Side-chain edits in a minibinder against a bacterial EthD domain-containing protein

The target was an EthD domain-containing protein from bacteria: MYVFTCLYHHPEDPQAFDDHFFAVHAPLARKVVELGLRSATATKLDPNPDGSPPPFHVKVDIVADSAEALQAAMNTPEGQAAQADMANFAGAGFVLFTGEVVDEIRPEFPRGT

The starting binder was: SLRDLMDNPGQYNHIQIFRDISAAVKLIKEAGDDEEEKERIIEEALDIIKEHTGNNPVRYSWFAGMLKGLVAQLEQ

Folding the sequences together gives this model.
């Protein structure tokens, strides 16, 4: 399993970011996930303990079966459209992490055992 | 710390990537009907992206896809 993480820096206008991200970008990302990715999640980060904004505004995690599966989805018209849309909301920048999942710890028994 | 987990804060990938891609898209738009010039600009932009993604094929494909997607939007 392979993970691609994007941490969006705080935008100049957080409301404009959120409006575009959830109304426009998320539907584009859905089309890419439907091409064979396992999931894409967006997490709004909690404020710092002093109430100030967190270091990053939103954390996105994309999970795929492999690096090759992720590349294949990105190299489609749907993938290219989703990536191009970042110019419309991600102007403050972002940081990327990529890597292979080397361990996964799950509950041993299903719910109700 | 969070800084220790980050891929070099203030790095190329949040400022310079947008500058290079935006500049390439602008030059492609200005090339008008000159398809040979457009291809030359795209190839140069892809070489710059490859240089700055450290031969990581997933990172390369992601930024190359951004460039290609923006170019496709110009042609609508």
């Amino acid at each position: 399993m392979y993970v691609f993480t994007c941490l969006y820096h705080h935008p100049e206008d957080p409301q404009a970011f959120d409006d575009h991200f959830f109304a426009v970008h998320a539907p584009l990302a859905r089309k890419v996930v439907e091409l064979g990715l396992r999931s894409a999640t967006a997490t709004k980060l909690d404020p710092n303990p002093d109430g100030s904004p967190p270091p990053f505004h939103v954390k996105v995690d994309i999970v795929a079966d492999s690096a090759e599966a992720l590349q294949a989805a990105m190299n489609t018209p749907e993938g290219q459209a989703a990536q191009a849309d970042m110019a419309n909301f991600a102007g403050a920048g972002f940081v990327l992490f990529t890597g292979e999942v080397v361990d996964e710890i799950r509950p041993e028994f299903p719910r109700g055992t | 710390s969070l800084r220790d987990l980050m891929d070099n804060p203030g790095q190329y990938n949040h400022i310079q990537i947008f500058r290079d891609i935006s500049a390439a898209v602008k030059l492609i738009k200005e090339a008008g009907d000159d398809e040979e010039e457009k291809e030359r600009i795209i190839e140069e932009a892809l070489d710059i992206i490859k240089e700055h993604t450290g031969n990581n094929p997933v990172r390369y494909s992601w930024f190359a896809g951004m460039l290609k997607g923006l170019v496709a939007q110009l042609e609508q």

All structures and outcomes here were predicted by computation, and none was measured in an experiment.

1. With L5Y and M66F added to the binder, the complex was predicted to be less stable. The loop residue L5 had no lasting target contact, whereas Y5 hydrogen-bonded to target H9 and lay against target F56 and V95. In helix 3, F66 kept the backbone hydrogen bond to target Q83 but left target M86 for A84 and A87. Losing M86 may have outweighed the new contacts, although neither edit was tested alone. The starting design remained the incumbent, the best so far and the basis for the next variant.

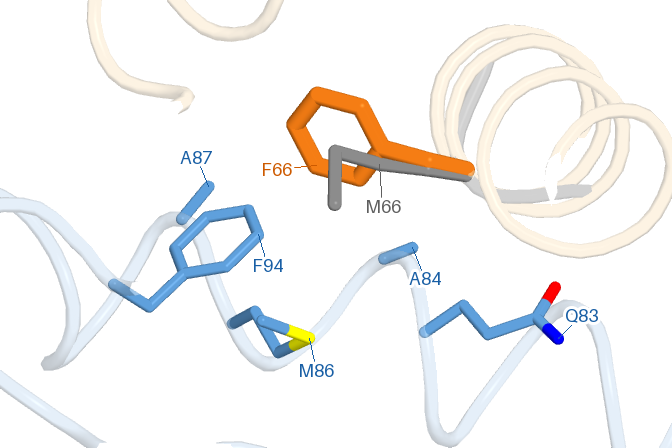
M66F near target Q83, A84, M86 and A87, with the old side chain in gray, the new one in orange and target residues in blue. In every panel, a dashed line is a polar contact in that particular model; the text counts only contacts that most of the models share.

2. With L5F, the modelled complex seemed about as tightly bound as the incumbent. Neither leucine nor phenylalanine made steady contact from this loop, although neighbouring binder M6 now met target P55. An aromatic ring here brought no evident benefit, and the edit was dropped.

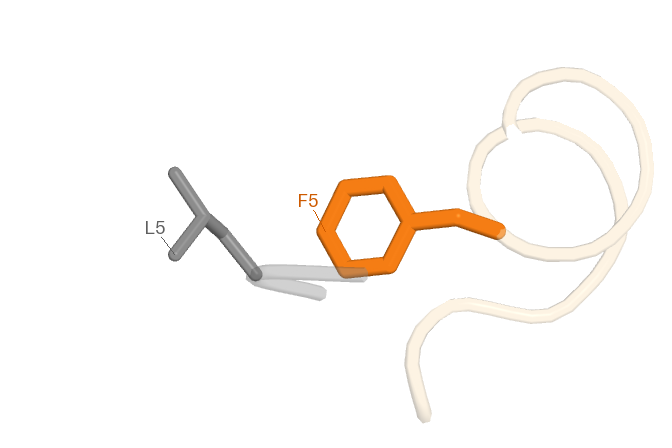
L5F, with the old binder laid onto the new pose and no target residue close enough to draw.

3. Variant D7E showed essentially no change in predicted affinity. The edit lengthened a loop side chain while preserving its negative charge, and neither version engaged the target. The binder kept D7.

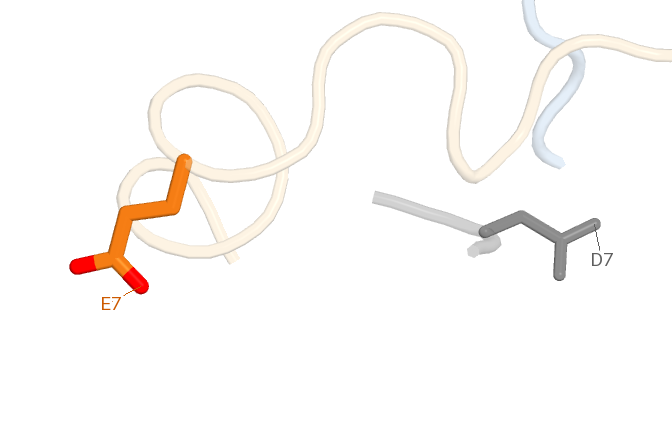
D7E, with the old binder overlaid on the new pose and no target residue within drawing range.

4. Once the binder acquired D20M, the complex was computed to be more stable. This helix 1 position had no steady target contact as either aspartate or methionine. Elsewhere, binder Y12 came to rest against target F97, so the effect may have been indirect, but the contacts did not establish a cause. This variant became the incumbent.

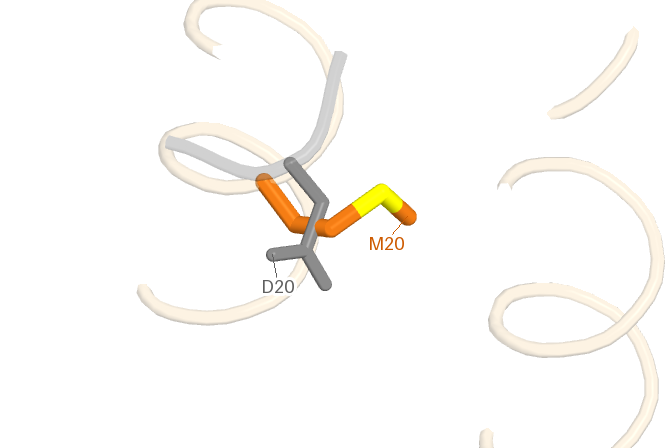
D20M, with no target residue near enough to be shown.

5. With H14P and I15T, the predicted complex seemed more tightly bound. In helix 1, H14 had touched target F94 and V95, and proline extended that contact along the strand to L96. T15 stayed against target G93, as isoleucine had, and added a hydrogen bond to the backbone of target F94. Binder Y12 traded target F97 for a hydrogen bond to the backbone of target L96, while binder N56 lost its bond to target T98. A closer fit to the strand plausibly helped, though the credit could not be divided. Both edits were carried forward.

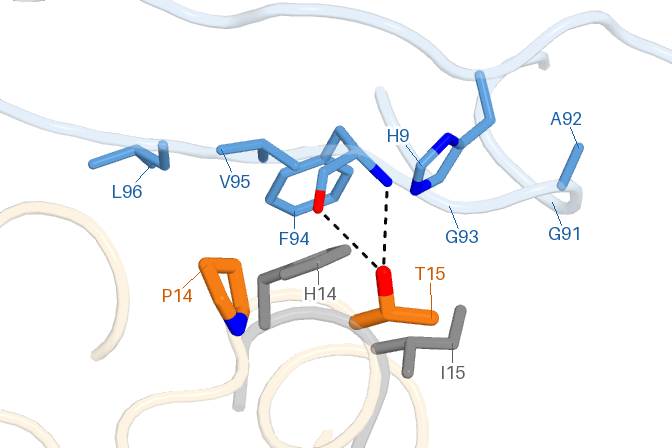
H14P and I15T beside target G93, F94, V95 and L96.

6. Variant L70T left predicted affinity about where it was. Leucine in helix 3 had leaned on target A84, which the smaller, more polar threonine only grazed. That contact apparently contributed little, and the incumbent retained L70.

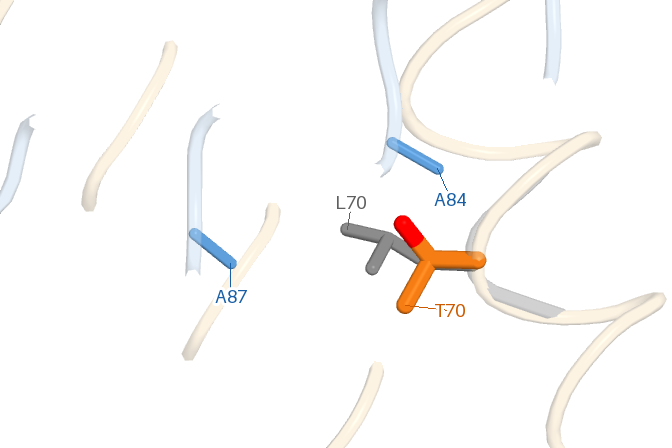
L70T beside target A84 and A87.

7. When the binder took on T15D, the complex was expected to be less stable. Aspartate only brushed target G93 and F94, the hydrogen bond to the F94 backbone disappeared, and binder P14 lost touch with target V95. Threonine's hydroxyl can donate a hydrogen bond, which a charged aspartate side chain cannot, and this probably suited the target backbone. T15 stayed.

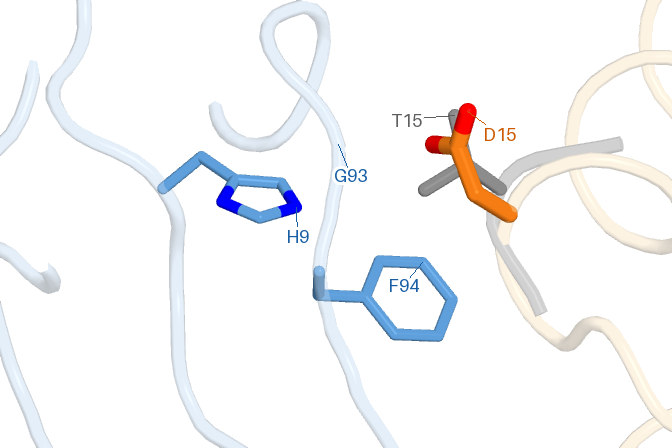
T15D near target H9, G93 and F94.

8. With S61T and M66S, both in helix 3, the modelled complex seemed more loosely bound. T61 preserved serine's hydrogen bond to target Q71 and added packing against target Q71, M74 and N75. S66 kept the backbone bond to target Q83 but no longer reached M86, and binder F18 lost target A90. Removing methionine's long nonpolar chain seemed the likelier cause, though this pair alone could not show it. Neither edit was kept.

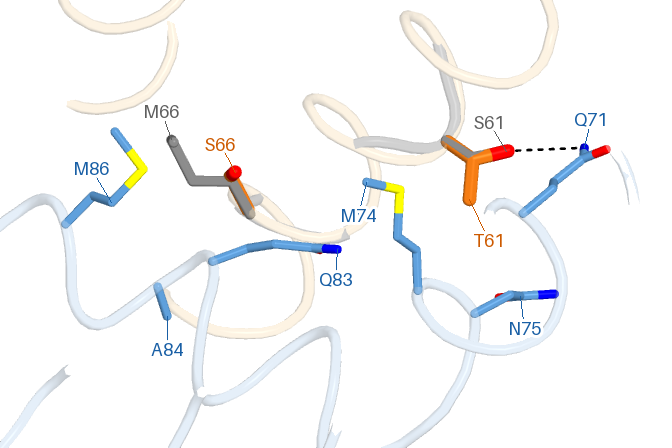
S61T and M66S with target Q71, M74, N75, Q83 and M86.

9. Variant F18W with M66F showed a large loss in predicted affinity. In the incumbent, F18 of helix 1 sat against target M86, A87, A90 and F94, and binder M66 also touched M86. The variant could not be placed reliably on the target, so its contacts were unknown. Two bulkier side chains may have crowded the same patch. The incumbent stood.

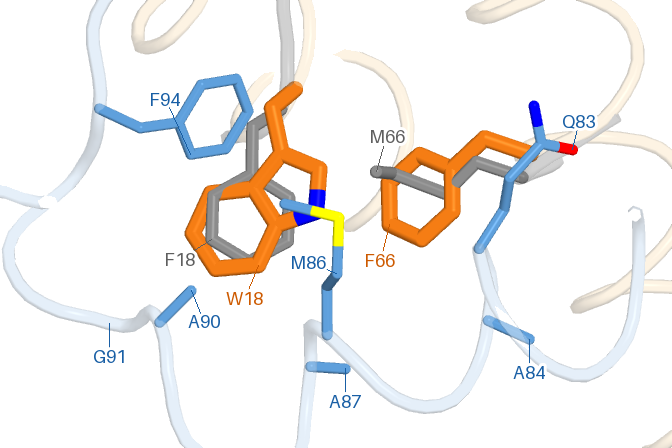
F18W and M66F with target Q83, M86, A87, A90 and F94.

10. Given W62F, the binder was predicted to form a more stable complex. From helix 3, phenylalanine touched the same target residues as tryptophan had: F4, M74, Q83, M86, F94 and L96. Binder N56 regained its hydrogen bond to target T98, and binder L70 reached target A87. The smaller ring perhaps fitted this largely hydrophobic pocket more comfortably and let the helix settle. The edit joined the incumbent.

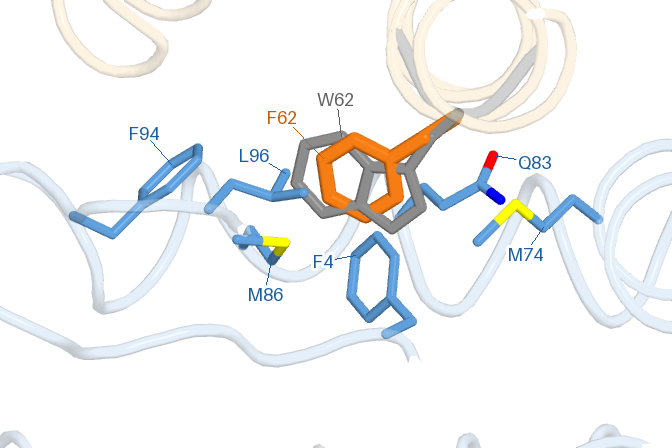
W62F among target F4, M74, Q83, M86, F94 and L96.

11. With P57K, the computed complex seemed about as tightly bound as before. Proline, early in helix 3, had only skimmed target Q71, whereas the longer lysine lay against it. Extra contact with this polar residue apparently added little, and P57 was retained.

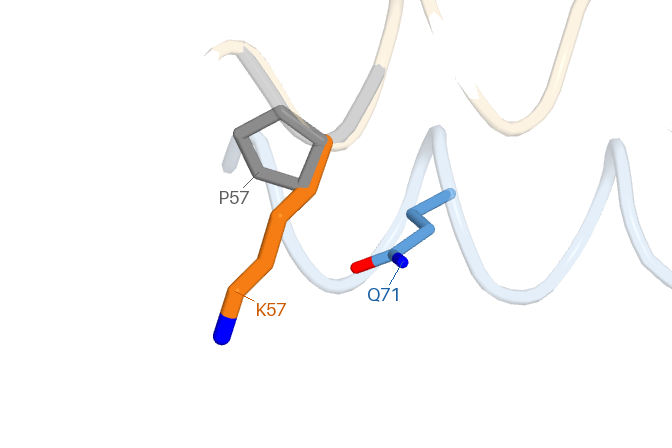
P57K beside target Q71.

12. Variant P14F with K68F registered a loss in predicted affinity. F14 made a backbone-to-backbone hydrogen bond with target F94 and still touched L96, but gave up V95. Binder T15 lost its bond to the target F94 backbone, although binder Y12 and R59 gained bonds farther along the strand. In helix 3, residue 68 hardly reached target Q80 as either lysine or phenylalanine. Suspicion therefore fell on the bulky ring at position 14, but its effect was not isolated. Both edits were discarded.

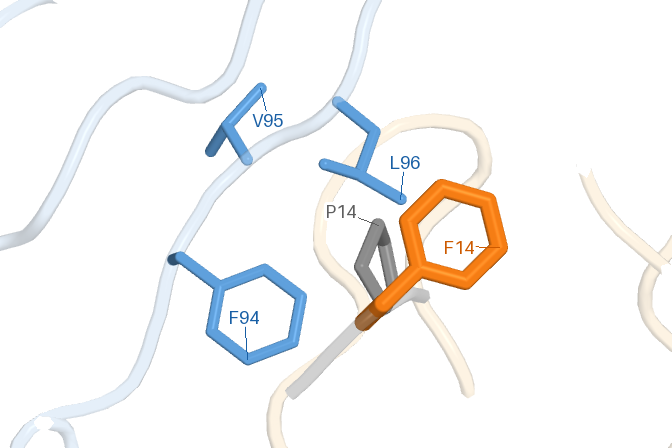
P14F beside target F94, V95 and L96.

13. When the binder acquired S61T alone, the complex was predicted to be about as stable as before. Threonine again held the hydrogen bond to target Q71 and added packing around target Q71, M74 and N75. Its neutrality here pointed to M66S as the harmful edit in variant 8, although the incumbent had since changed. S61 stayed.

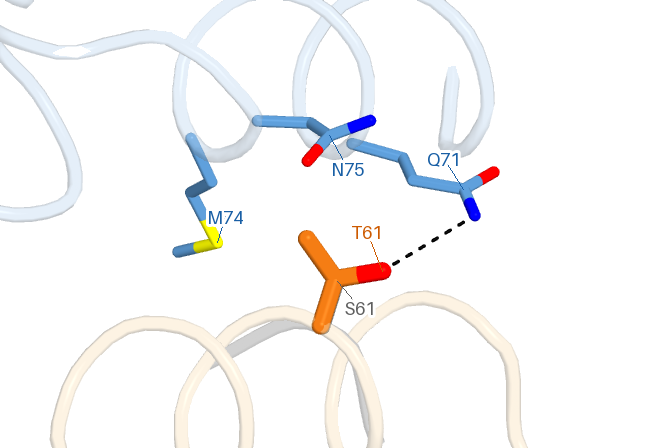
S61T beside target Q71, M74 and N75.

14. With R59L, the modelled complex seemed more tightly bound. Arginine in helix 3 had made only glancing contact with target L96 and T98, whereas leucine nestled against T98. Binder V58 also reached T98 and binder Y12 settled against target L96, though binder F62 lost target F94 and binder F63 lost target L96. A compact nonpolar side chain probably suited this strand surface better than a long, charged one. This variant became the incumbent.

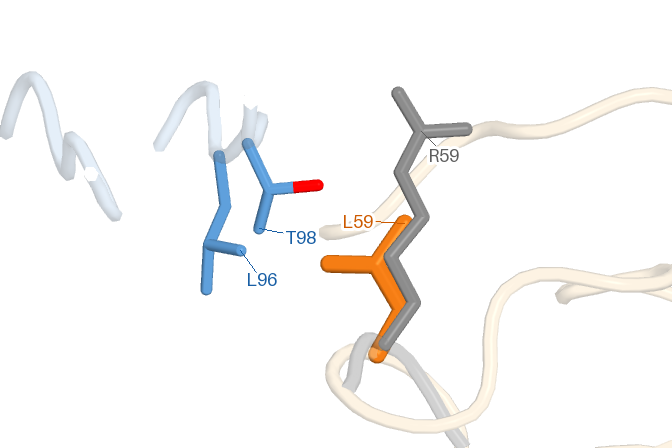
R59L beside target L96 and T98.

15. Variant M66K showed a large loss in computed affinity. Lysine kept the backbone hydrogen bond to target Q83 and added a bond to that residue's own backbone, but abandoned target M86. Binder F18 also lost target M86 and A90, and binder T15 lost target G93. Placing a charge beside this nonpolar patch likely disturbed the packing of both helices, which the extra bond did not offset. M66 was retained.

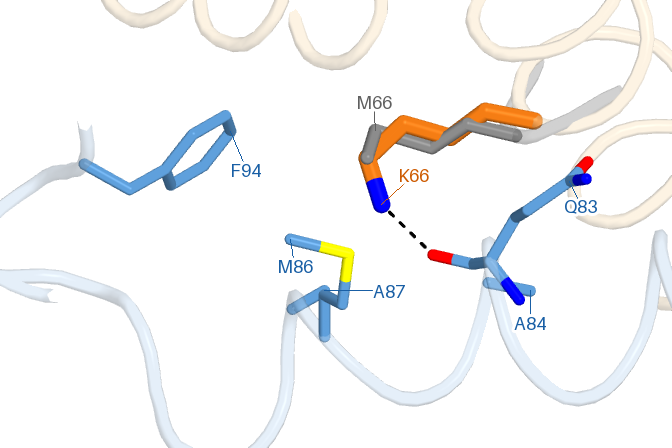
M66K near target Q83, A84, M86, A87 and F94.

16. Once the binder carried F18Y and N56E, the complex was expected to be less stable. Y18 still met target A87, A90 and F94, but no longer M86. The loop residue N56 had hydrogen-bonded to target T98, whereas glutamate only brushed target Y2 and T98, and binder L59 lost its hold on T98 too. The added hydroxyl, the longer acidic side chain or both could have been responsible. Neither edit was kept.

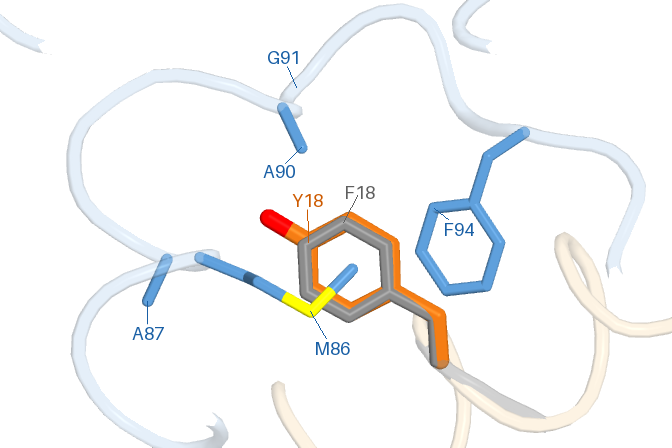
F18Y near target M86, A87, A90 and F94.

17. With F63I, the predicted complex seemed more loosely bound. Phenylalanine in helix 3 had rested on target F94, whereas isoleucine met target L96 instead. Binder M66 gained contact with F94 but lost its backbone hydrogen bond to target Q83. New contacts from binder L59 to target L96 and binder K68 to target Q80 did not compensate, suggesting that the aromatic ring helped to seat the helix. F63 stayed.

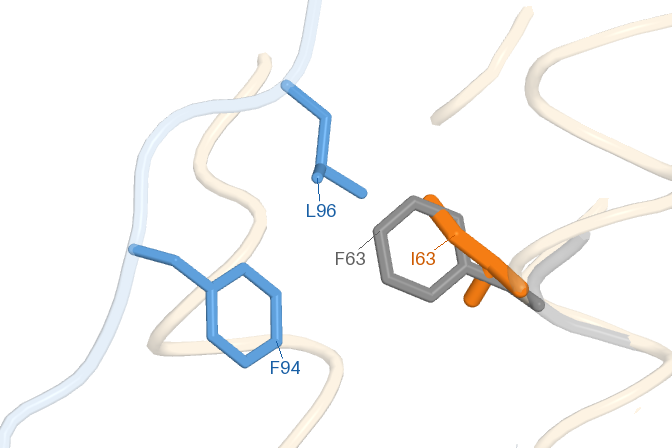
F63I beside target F94 and L96.

The best design overall was variant 14, which carried H14P, I15T, D20M, R59L and W62F. It ranked far above the start in the predictions, and its interface was modelled with confidence.

Its sequence was: SLRDLMDNPGQYNPTQIFRMISAAVKLIKEAGDDEEEKERIIEEALDIIKEHTGNNPVLYSFFAGMLKGLVAQLEQ

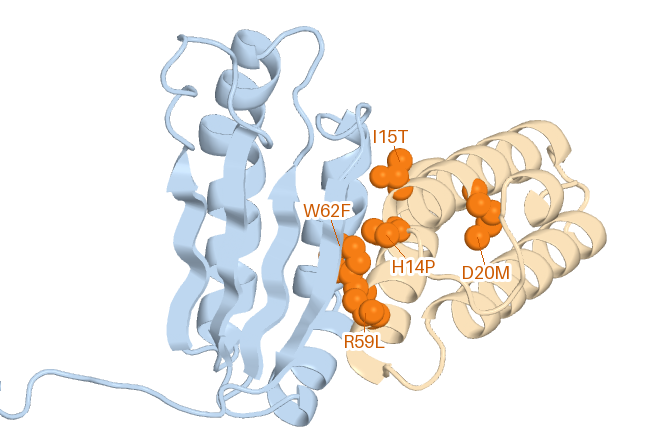
The whole final complex, with the target in pale blue, the binder in pale orange and side chains that differ from the start as orange spheres.

For this target, the predictions favoured a hydrophobic centre with carefully sized side chains. Phenylalanine was preferred to tryptophan at binder position 62, against target F4, M74, M86 and L96, and to isoleucine at 63, against target F94. Binder F18 and M66 shared target M86, and every variant that altered either fared worse, though F18 was never edited alone. Along the target stretch from G93 to T98, the favoured binder had proline at 14 paired with a hydrogen-bonding threonine at 15, and leucine at 59, supported by Y12, N56 and V58. Methionine at binder position 20 was also favoured, for no clear structural reason.

The predictions argued against lysine at binder position 66 and aspartate at 15 and, less certainly, against bulkier side chains at 14, 18 and 66 or a short polar one at 66. Extra contact from binder positions 57 and 61 made little difference. The favoured combination was nonpolar cover for target M86 and F94, with uncharged hydrogen-bonding groups along the target's strand.